Mutating a minibinder against the bacterial ribosomal processing cysteine protease Prp

Target, Prp: MIDIQFQSEGSNIMSVTITGHADAGPYGYDIVCSAVSALSIGTVNSLSEIAEIHLDVNSAEESGGYLKFTIPTDITQKQMETSQILLKSLQLSLNSIEEEYSEYVNINSL

Starting binder: ESEEDDEEFIRELKALVESAMRKEEEALRELAKDDDDVEVFEDFMAEQTRTVDRFLREVLEERKRKRQ

Modelled complex:
Amino acid sequence: MIDIQFQSEGSNIMSVTITGHADAGPYGYDIVCSAVSALSIGTVNSLSEIAEIHLDVNSAEESGGYLKFTIPTDITQKQMETSQILLKSLQLSLNSIEEEYSEYVNINSL
Amino acid sequence: ESEEDDEEFIRELKALVESAMRKEEEALRELAKDDDDVEVFEDFMAEQTRTVDRFLREVLEERKRKRQ
Repeated sequence: MIDIQFQSEGSNIMSVTITGHADAGPYGYDIVCSAVSALSIGTVNSLSEIAEIHLDVNSAEESGGYLKFTIPTDITQKQMETSQILLKSLQLSLNSIEEEYSEYVNINSL
Repeated sequence: ESEEDDEEFIRELKALVESAMRKEEEALRELAKDDDDVEVFEDFMAEQTRTVDRFLREVLEERKRKRQ
């Protein structure tokens, strides 16, 4: 099971946690894991390149299948606004994957 | 296990990612309030495309290495 958590403070998404995307599984699970990874890495890159923020990114090297990235608090309002556009886009793309592969993906927002 | 299996895996993976990116594109058009938002949208879609292309190549290479 791929577990995805979007954590918010007020109306702003502040962190994303993804687990289980490196676990062994059947053919369809491997495809979904790879898709979630591609979209998440792309969003991390875009947060750096487009929102121009220094992300706090944590990954588990020994087990794999853990990724958490957090929006820093010492950024401008414009950087935060740009970050929210990118994060909401990720949320919608991952929701669309969950709709098709609900047996493999679980998304929570807090 | 074969090159044909890898090509099918990549094809299905690409189709899933592109379908999800179409949802991102639709959402960004609805969220865009002004020209600055449109610029963020265009830059994001270009960056996502580049990242996905690189990632797909890396997945294919990794699958070939694991067959060794």

All structures and binding changes here are computed predictions, unconfirmed by experiment.

1. With the starting binder as the baseline, what do p.Glu12Ile and p.Phe55Tyr do? Prediction: Binding is essentially unchanged, so the baseline stays. Ile12 gives up a hydrogen bond to target Tyr27 but still touches it and Ile31. Tyr55 covers the same target residues as phenylalanine, suggesting that either ring fits.

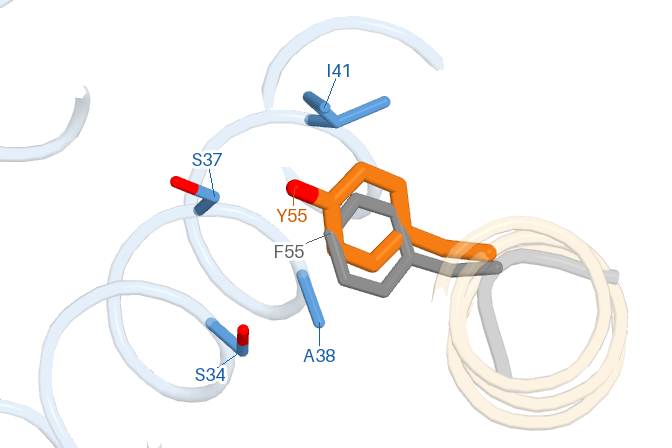
p.Phe55Tyr beside target Ser34, Ser37, Ala38 and Ile41, with the old side chain gray, the new orange and the target's residues blue. Dashes in these pictures mark polar contacts in a single prediction; the text counts only contacts that most of the models share.

2. How does the binder fare with p.Phe9Met and p.Leu13Asn? Prediction: It is expected to be a far weaker binder. In the baseline, Phe9 rests against target Tyr27, Asp30 and Ile31, and Leu13 against target Ser34 and Ala35. The mutant cannot be placed reliably, so lost hydrophobic packing is only a possible cause.

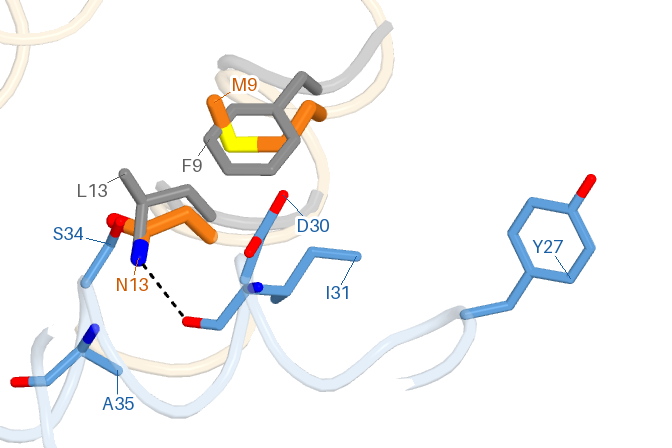
p.Phe9Met and p.Leu13Asn near target Tyr27, Asp30, Ile31, Ser34 and Ala35.

3. What follows from p.Leu13Gln with p.Leu16Asp? Prediction: The pair is predicted to diminish binding greatly. No dependable pose emerges, but binder Leu16 normally meets target Val32, Ala35 and Tyr101, a largely nonpolar patch where burying a charge would probably be costly.

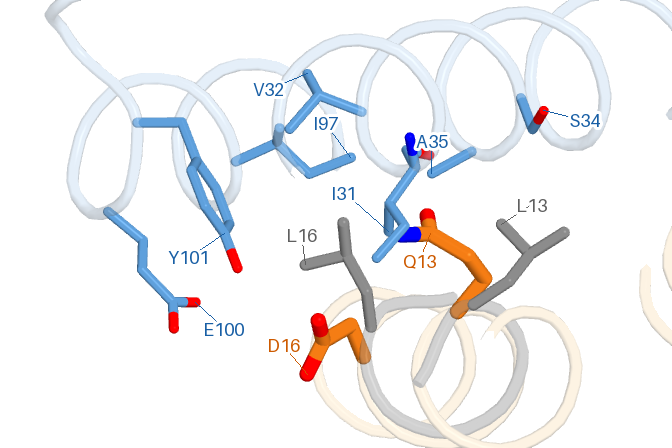
p.Leu13Gln and p.Leu16Asp laid onto the earlier pose, near target Val32, Ser34, Ala35 and Tyr101.

4. Do p.Glu12Ala and p.Phe55Ile matter? Prediction: This design is inferior by the score. Ala12 loses the hydrogen bond and most contact with target Tyr27, while Ile55 keeps target Ala38 and Ile41 but misses Ser34 and Ser37. Design 1 tolerates losing that bond, so reduced packing at either position seems the likelier cause.

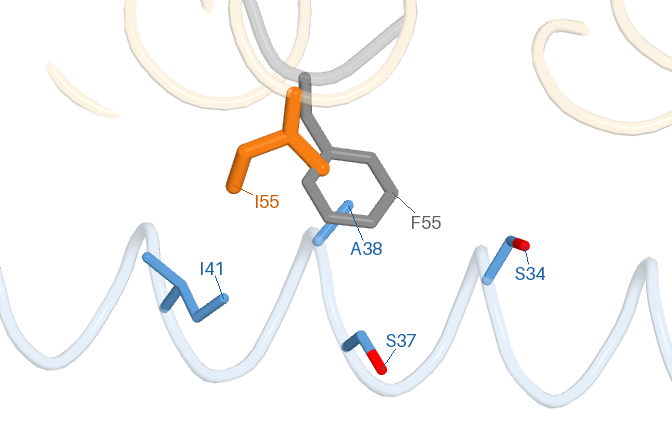
p.Phe55Ile beside target Ser34, Ser37, Ala38 and Ile41.

5. What about p.Leu13Ser with p.Lys23Gln? Prediction: The design is level with the baseline. Ser13 only grazes target Ser34 and Ala35, and Gln23 draws back from target Ser96. New contacts elsewhere, including a hydrogen bond from binder Glu24 to target Ser89, may compensate.

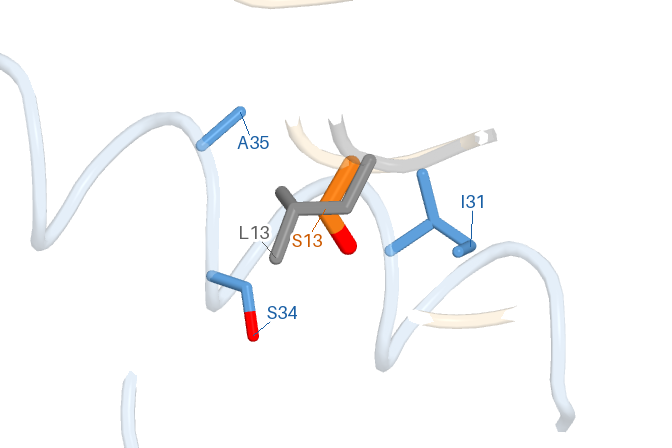
p.Leu13Ser near target Ile31, Ser34 and Ala35.

6. How do p.Glu24Gln and p.Gln48Met affect binding? Prediction: They are predicted to boost it, and this design becomes the baseline. Gln24 keeps glutamate's packing and adds hydrogen bonds to target Ser93 and the Ser89 backbone; an amide can donate hydrogen bonds, which a carboxylate cannot. Met48 retains target Gly42 and reaches the hydrophobic Leu39. Either mutation could supply the gain.

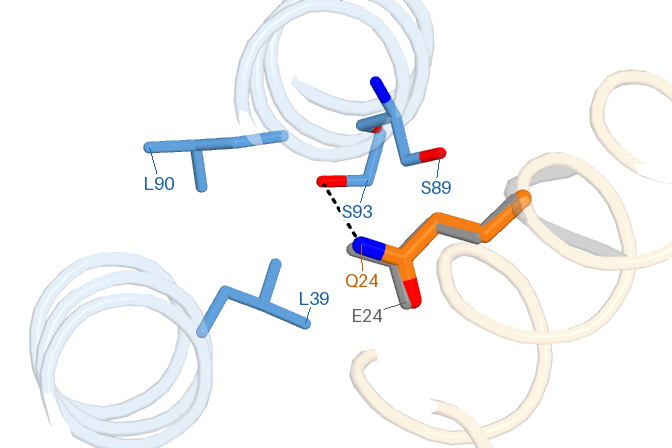
p.Glu24Gln among target Leu39, Ser89, Leu90 and Ser93.

7. What happens with p.Leu13Gln and p.Val40Ser? Prediction: A much weaker binder is expected. Polar groups replace the side chains that meet target Ser34 and Ala35 (binder Leu13) and target Thr82 (binder Val40). With no trustworthy model of the complex, contacts cannot settle the cause.

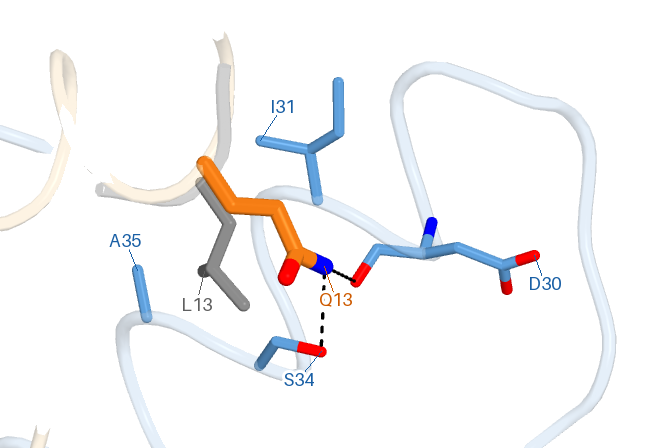
p.Leu13Gln near target Asp30, Ile31, Ser34 and Ala35.

8. Where do p.Leu16Ile and p.Leu28Thr leave the design? Prediction: It is comparable by the score. Ile16 trades target Val32 and Ala35 for Ile31 while keeping Ile97 and Tyr101, apparently an adequate hydrophobic substitute. Thr28 retains little of leucine's contact with target Ser89.

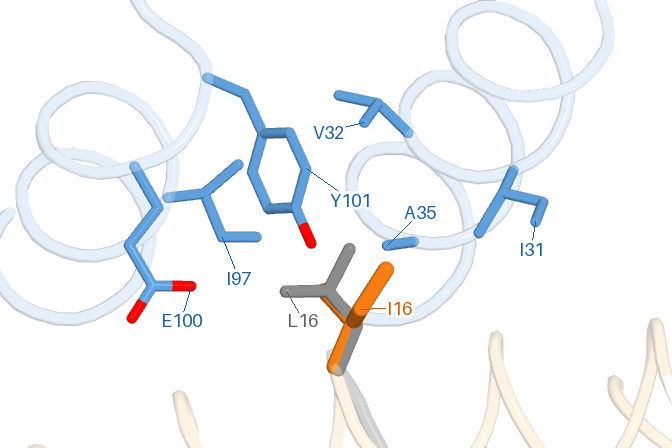
p.Leu16Ile among target Ile31, Val32, Ala35, Ile97 and Tyr101.

9. And if p.Leu16Ile comes with p.Asp43Ser? Prediction: Expected binding again holds steady, and neither mutation is kept. Ile16 loses only target Val32, and Ser43 lies against target Ile50 as aspartate does, suggesting that this contact needs no charge.

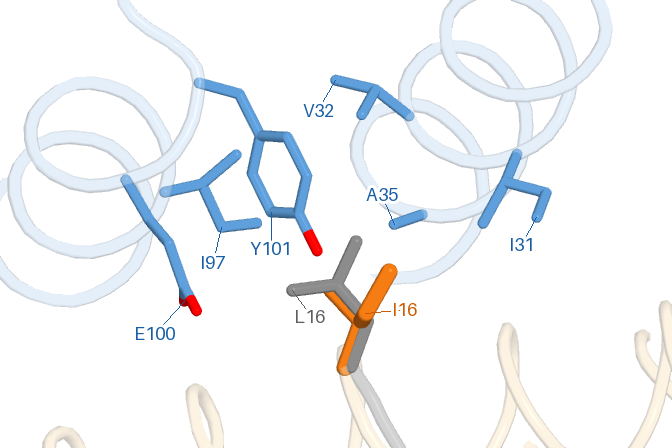
p.Leu16Ile with target Val32, Ala35, Ile97 and Tyr101.

10. What is the effect of p.Leu13Glu plus p.Asp36Met? Prediction: The design is far inferior by the score. Glu13 keeps target Ser34 but loses Ala35, while Met36 moves from the fringe of target Lys78 onto Ile85. Partly burying a charge at position 13 plausibly outweighs that added packing.

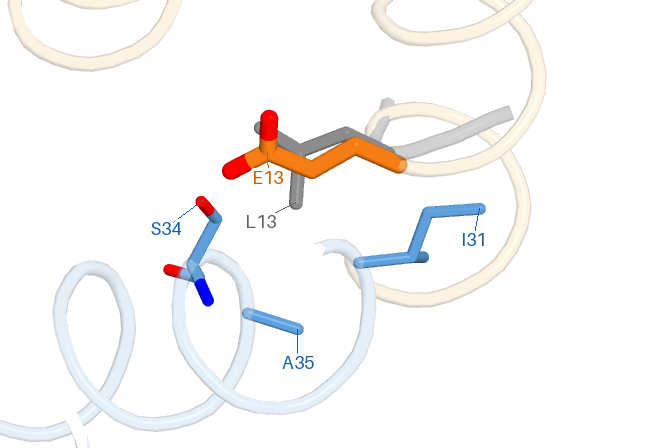
p.Leu13Glu beside target Ile31, Ser34 and Ala35.

11. Do p.Leu28Trp and p.Asp43His shift the balance? Prediction: No appreciable change in binding is expected. Position 28 switches from target Ser89 to Ile85, and His43 stays against target Ile50. Both sites seem to accommodate a ring without profiting from it.

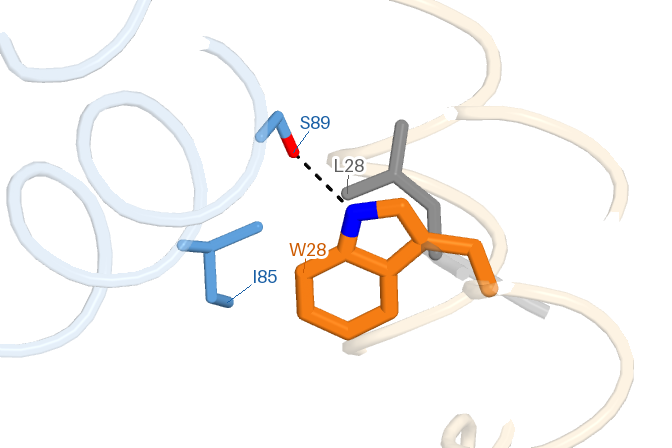
p.Leu28Trp near target Ile85 and Ser89.

12. How does a design with p.Glu8Ala and p.Glu12Gln compare? Prediction: It roughly matches the baseline. Residue 8 hardly reaches target Tyr27 in either form. Gln12 preserves the hydrogen bond to that tyrosine and the packing on target Ile31, so the charge appears dispensable.

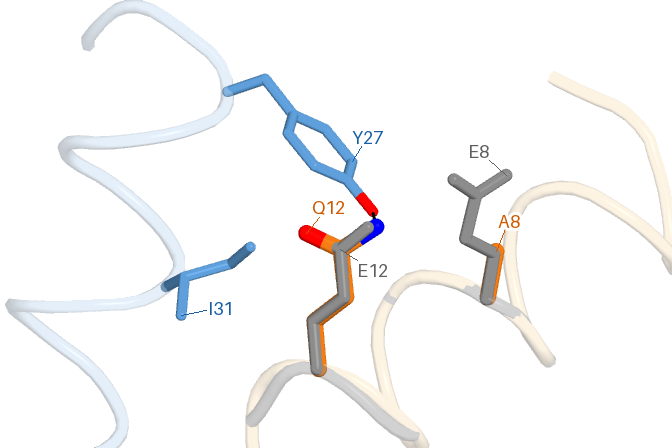
p.Glu8Ala and p.Glu12Gln beside target Tyr27 and Ile31.

13. What comes of p.Glu12Asp with p.Ala20Gly? Prediction: This is expected to be a stronger binder and becomes the baseline. Asp12 still hydrogen-bonds to target Tyr27, though it leaves Ile31. Gly20 exchanges alanine's packing on target Leu39, Ser93 and Ile97 for a backbone hydrogen bond to Ser93. Binder Val17 and Lys23 gain contacts with target Ala38 and Ser93, respectively. Removing the methyl group may let the helix sit closer, although neither mutation is tested alone.

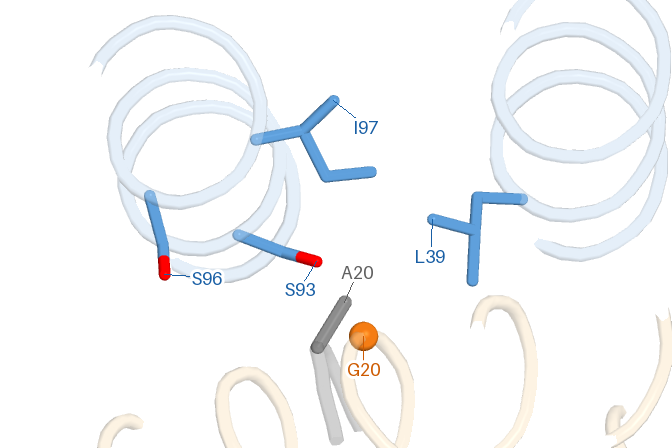
p.Ala20Gly facing target Leu39, Ser93, Ser96 and Ile97.

14. What do p.Leu16Gly and p.Leu28Met bring? Prediction: They are predicted to diminish binding sharply. Gly16 abandons target Val32, Ala35 and Tyr101, and Met28 keeps target Ile85 but loses Ser89. The binder shifts, and its Asp12 no longer bonds to target Tyr27. Since position 28 tolerates other substitutions, the missing hydrophobic anchor at 16 is the likelier cause.

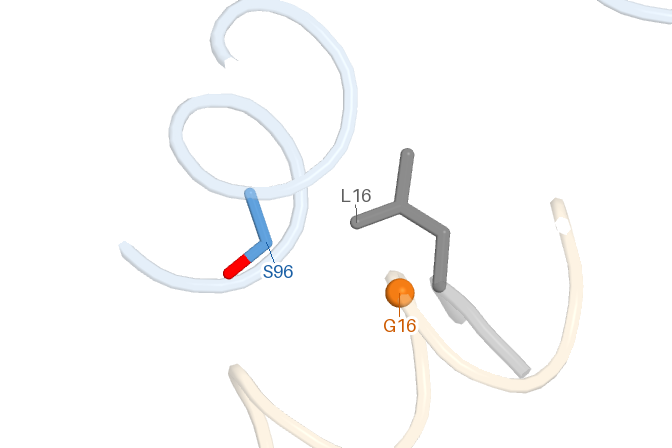
p.Leu16Gly near target Ser96, with the old binder laid onto the new pose.

15. How does binding respond to p.Asp12Met and p.Asp37Val? Prediction: A far weaker binder is expected. Met12 touches target Tyr27 and Ile31, but the hydrogen bonds to Tyr27 from binder residue 12 and the Glu8 backbone both vanish. Residue 37 remains peripheral. The lost bonds may matter, yet design 1 tolerates a nonpolar residue 12, so the contacts do not fully explain the drop.

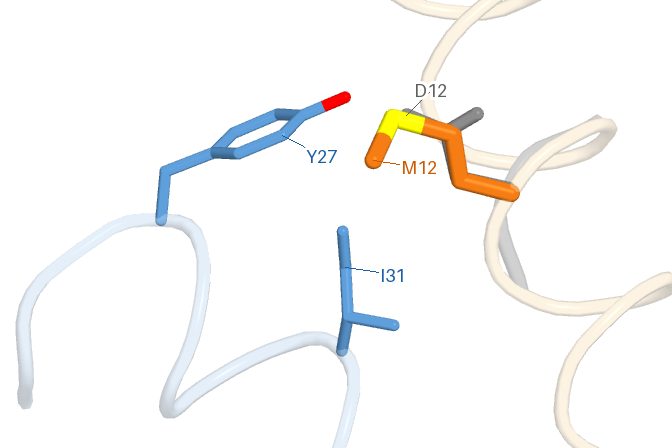
p.Asp12Met beside target Tyr27 and Ile31.

16. What results from p.Leu28Val and p.Leu56Phe? Prediction: The design is superior by the score and becomes the baseline. Val28 holds target Ile85 but releases Ser89, and residue 56 has no persistent target contact before or after. Binder Val52 gains target Ala38, while binder Asp36 loses a salt bridge to target Lys78. These changes offer no clear explanation.

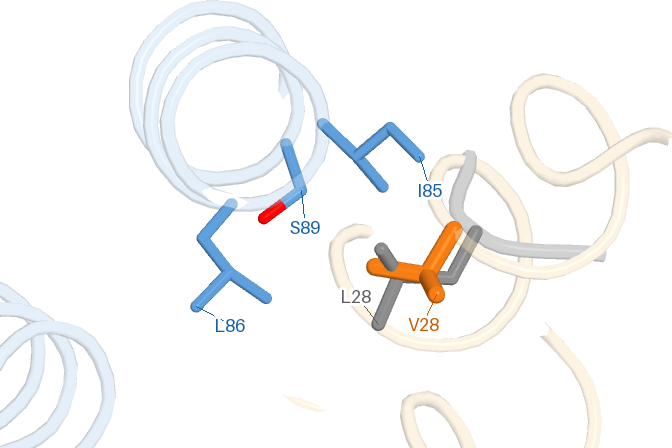
p.Leu28Val near target Ile85, Leu86 and Ser89.

17. Do p.Asp34Glu and p.Phe44Met make a difference? Prediction: They are predicted to diminish binding and are not kept. Binder residue 34, in a loop, makes no lasting target contact either way. Met44 keeps target Leu86 but loses Ser46, suggesting that the broad ring spans this site better.

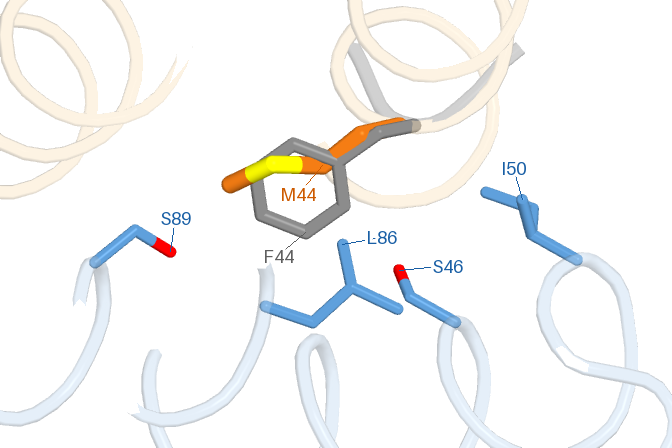
p.Phe44Met among target Ser46, Ile50, Leu86 and Ser89.

Design 16 is the best overall and is expected to be a far stronger binder than the start. It carries p.Glu12Asp, p.Ala20Gly, p.Glu24Gln, p.Leu28Val, p.Gln48Met and p.Leu56Phe.

Final binder: ESEEDDEEFIRDLKALVESGMRKQEEAVRELAKDDDDVEVFEDFMAEMTRTVDRFFREVLEERKRKRQ

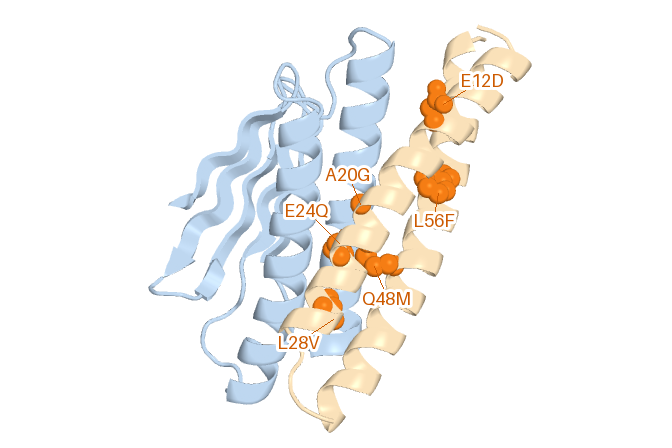
The final complex, with the target pale blue, the binder pale orange and side chains differing from the start as orange spheres.

Against Prp, the predictions favor two helices with a hydrophobic face and a few well-placed hydrogen bonds. On the binder's first helix, Phe9, Leu13 and leucine or isoleucine at 16 cover the surface around target Ile31 and Ala35, while Asp12 bonds to target Tyr27. A tiny residue at 20 and an amide at 24 appear to suit target Ser89 and Ser93, though each arrives with a partner mutation. On the second helix, the predictions favor aromatic rings at 44 and 55 and methionine at 48, with Thr51 bonding to target Asn45. Binder positions 28 and 43 accept varied side chains.

The paired results argue against glycine or aspartate at binder position 16, replacing the rings at 9, 44 or 55, and combining Met12 with Val37. They also disfavor asparagine, glutamine or glutamate at 13, although the smaller serine is tolerated there.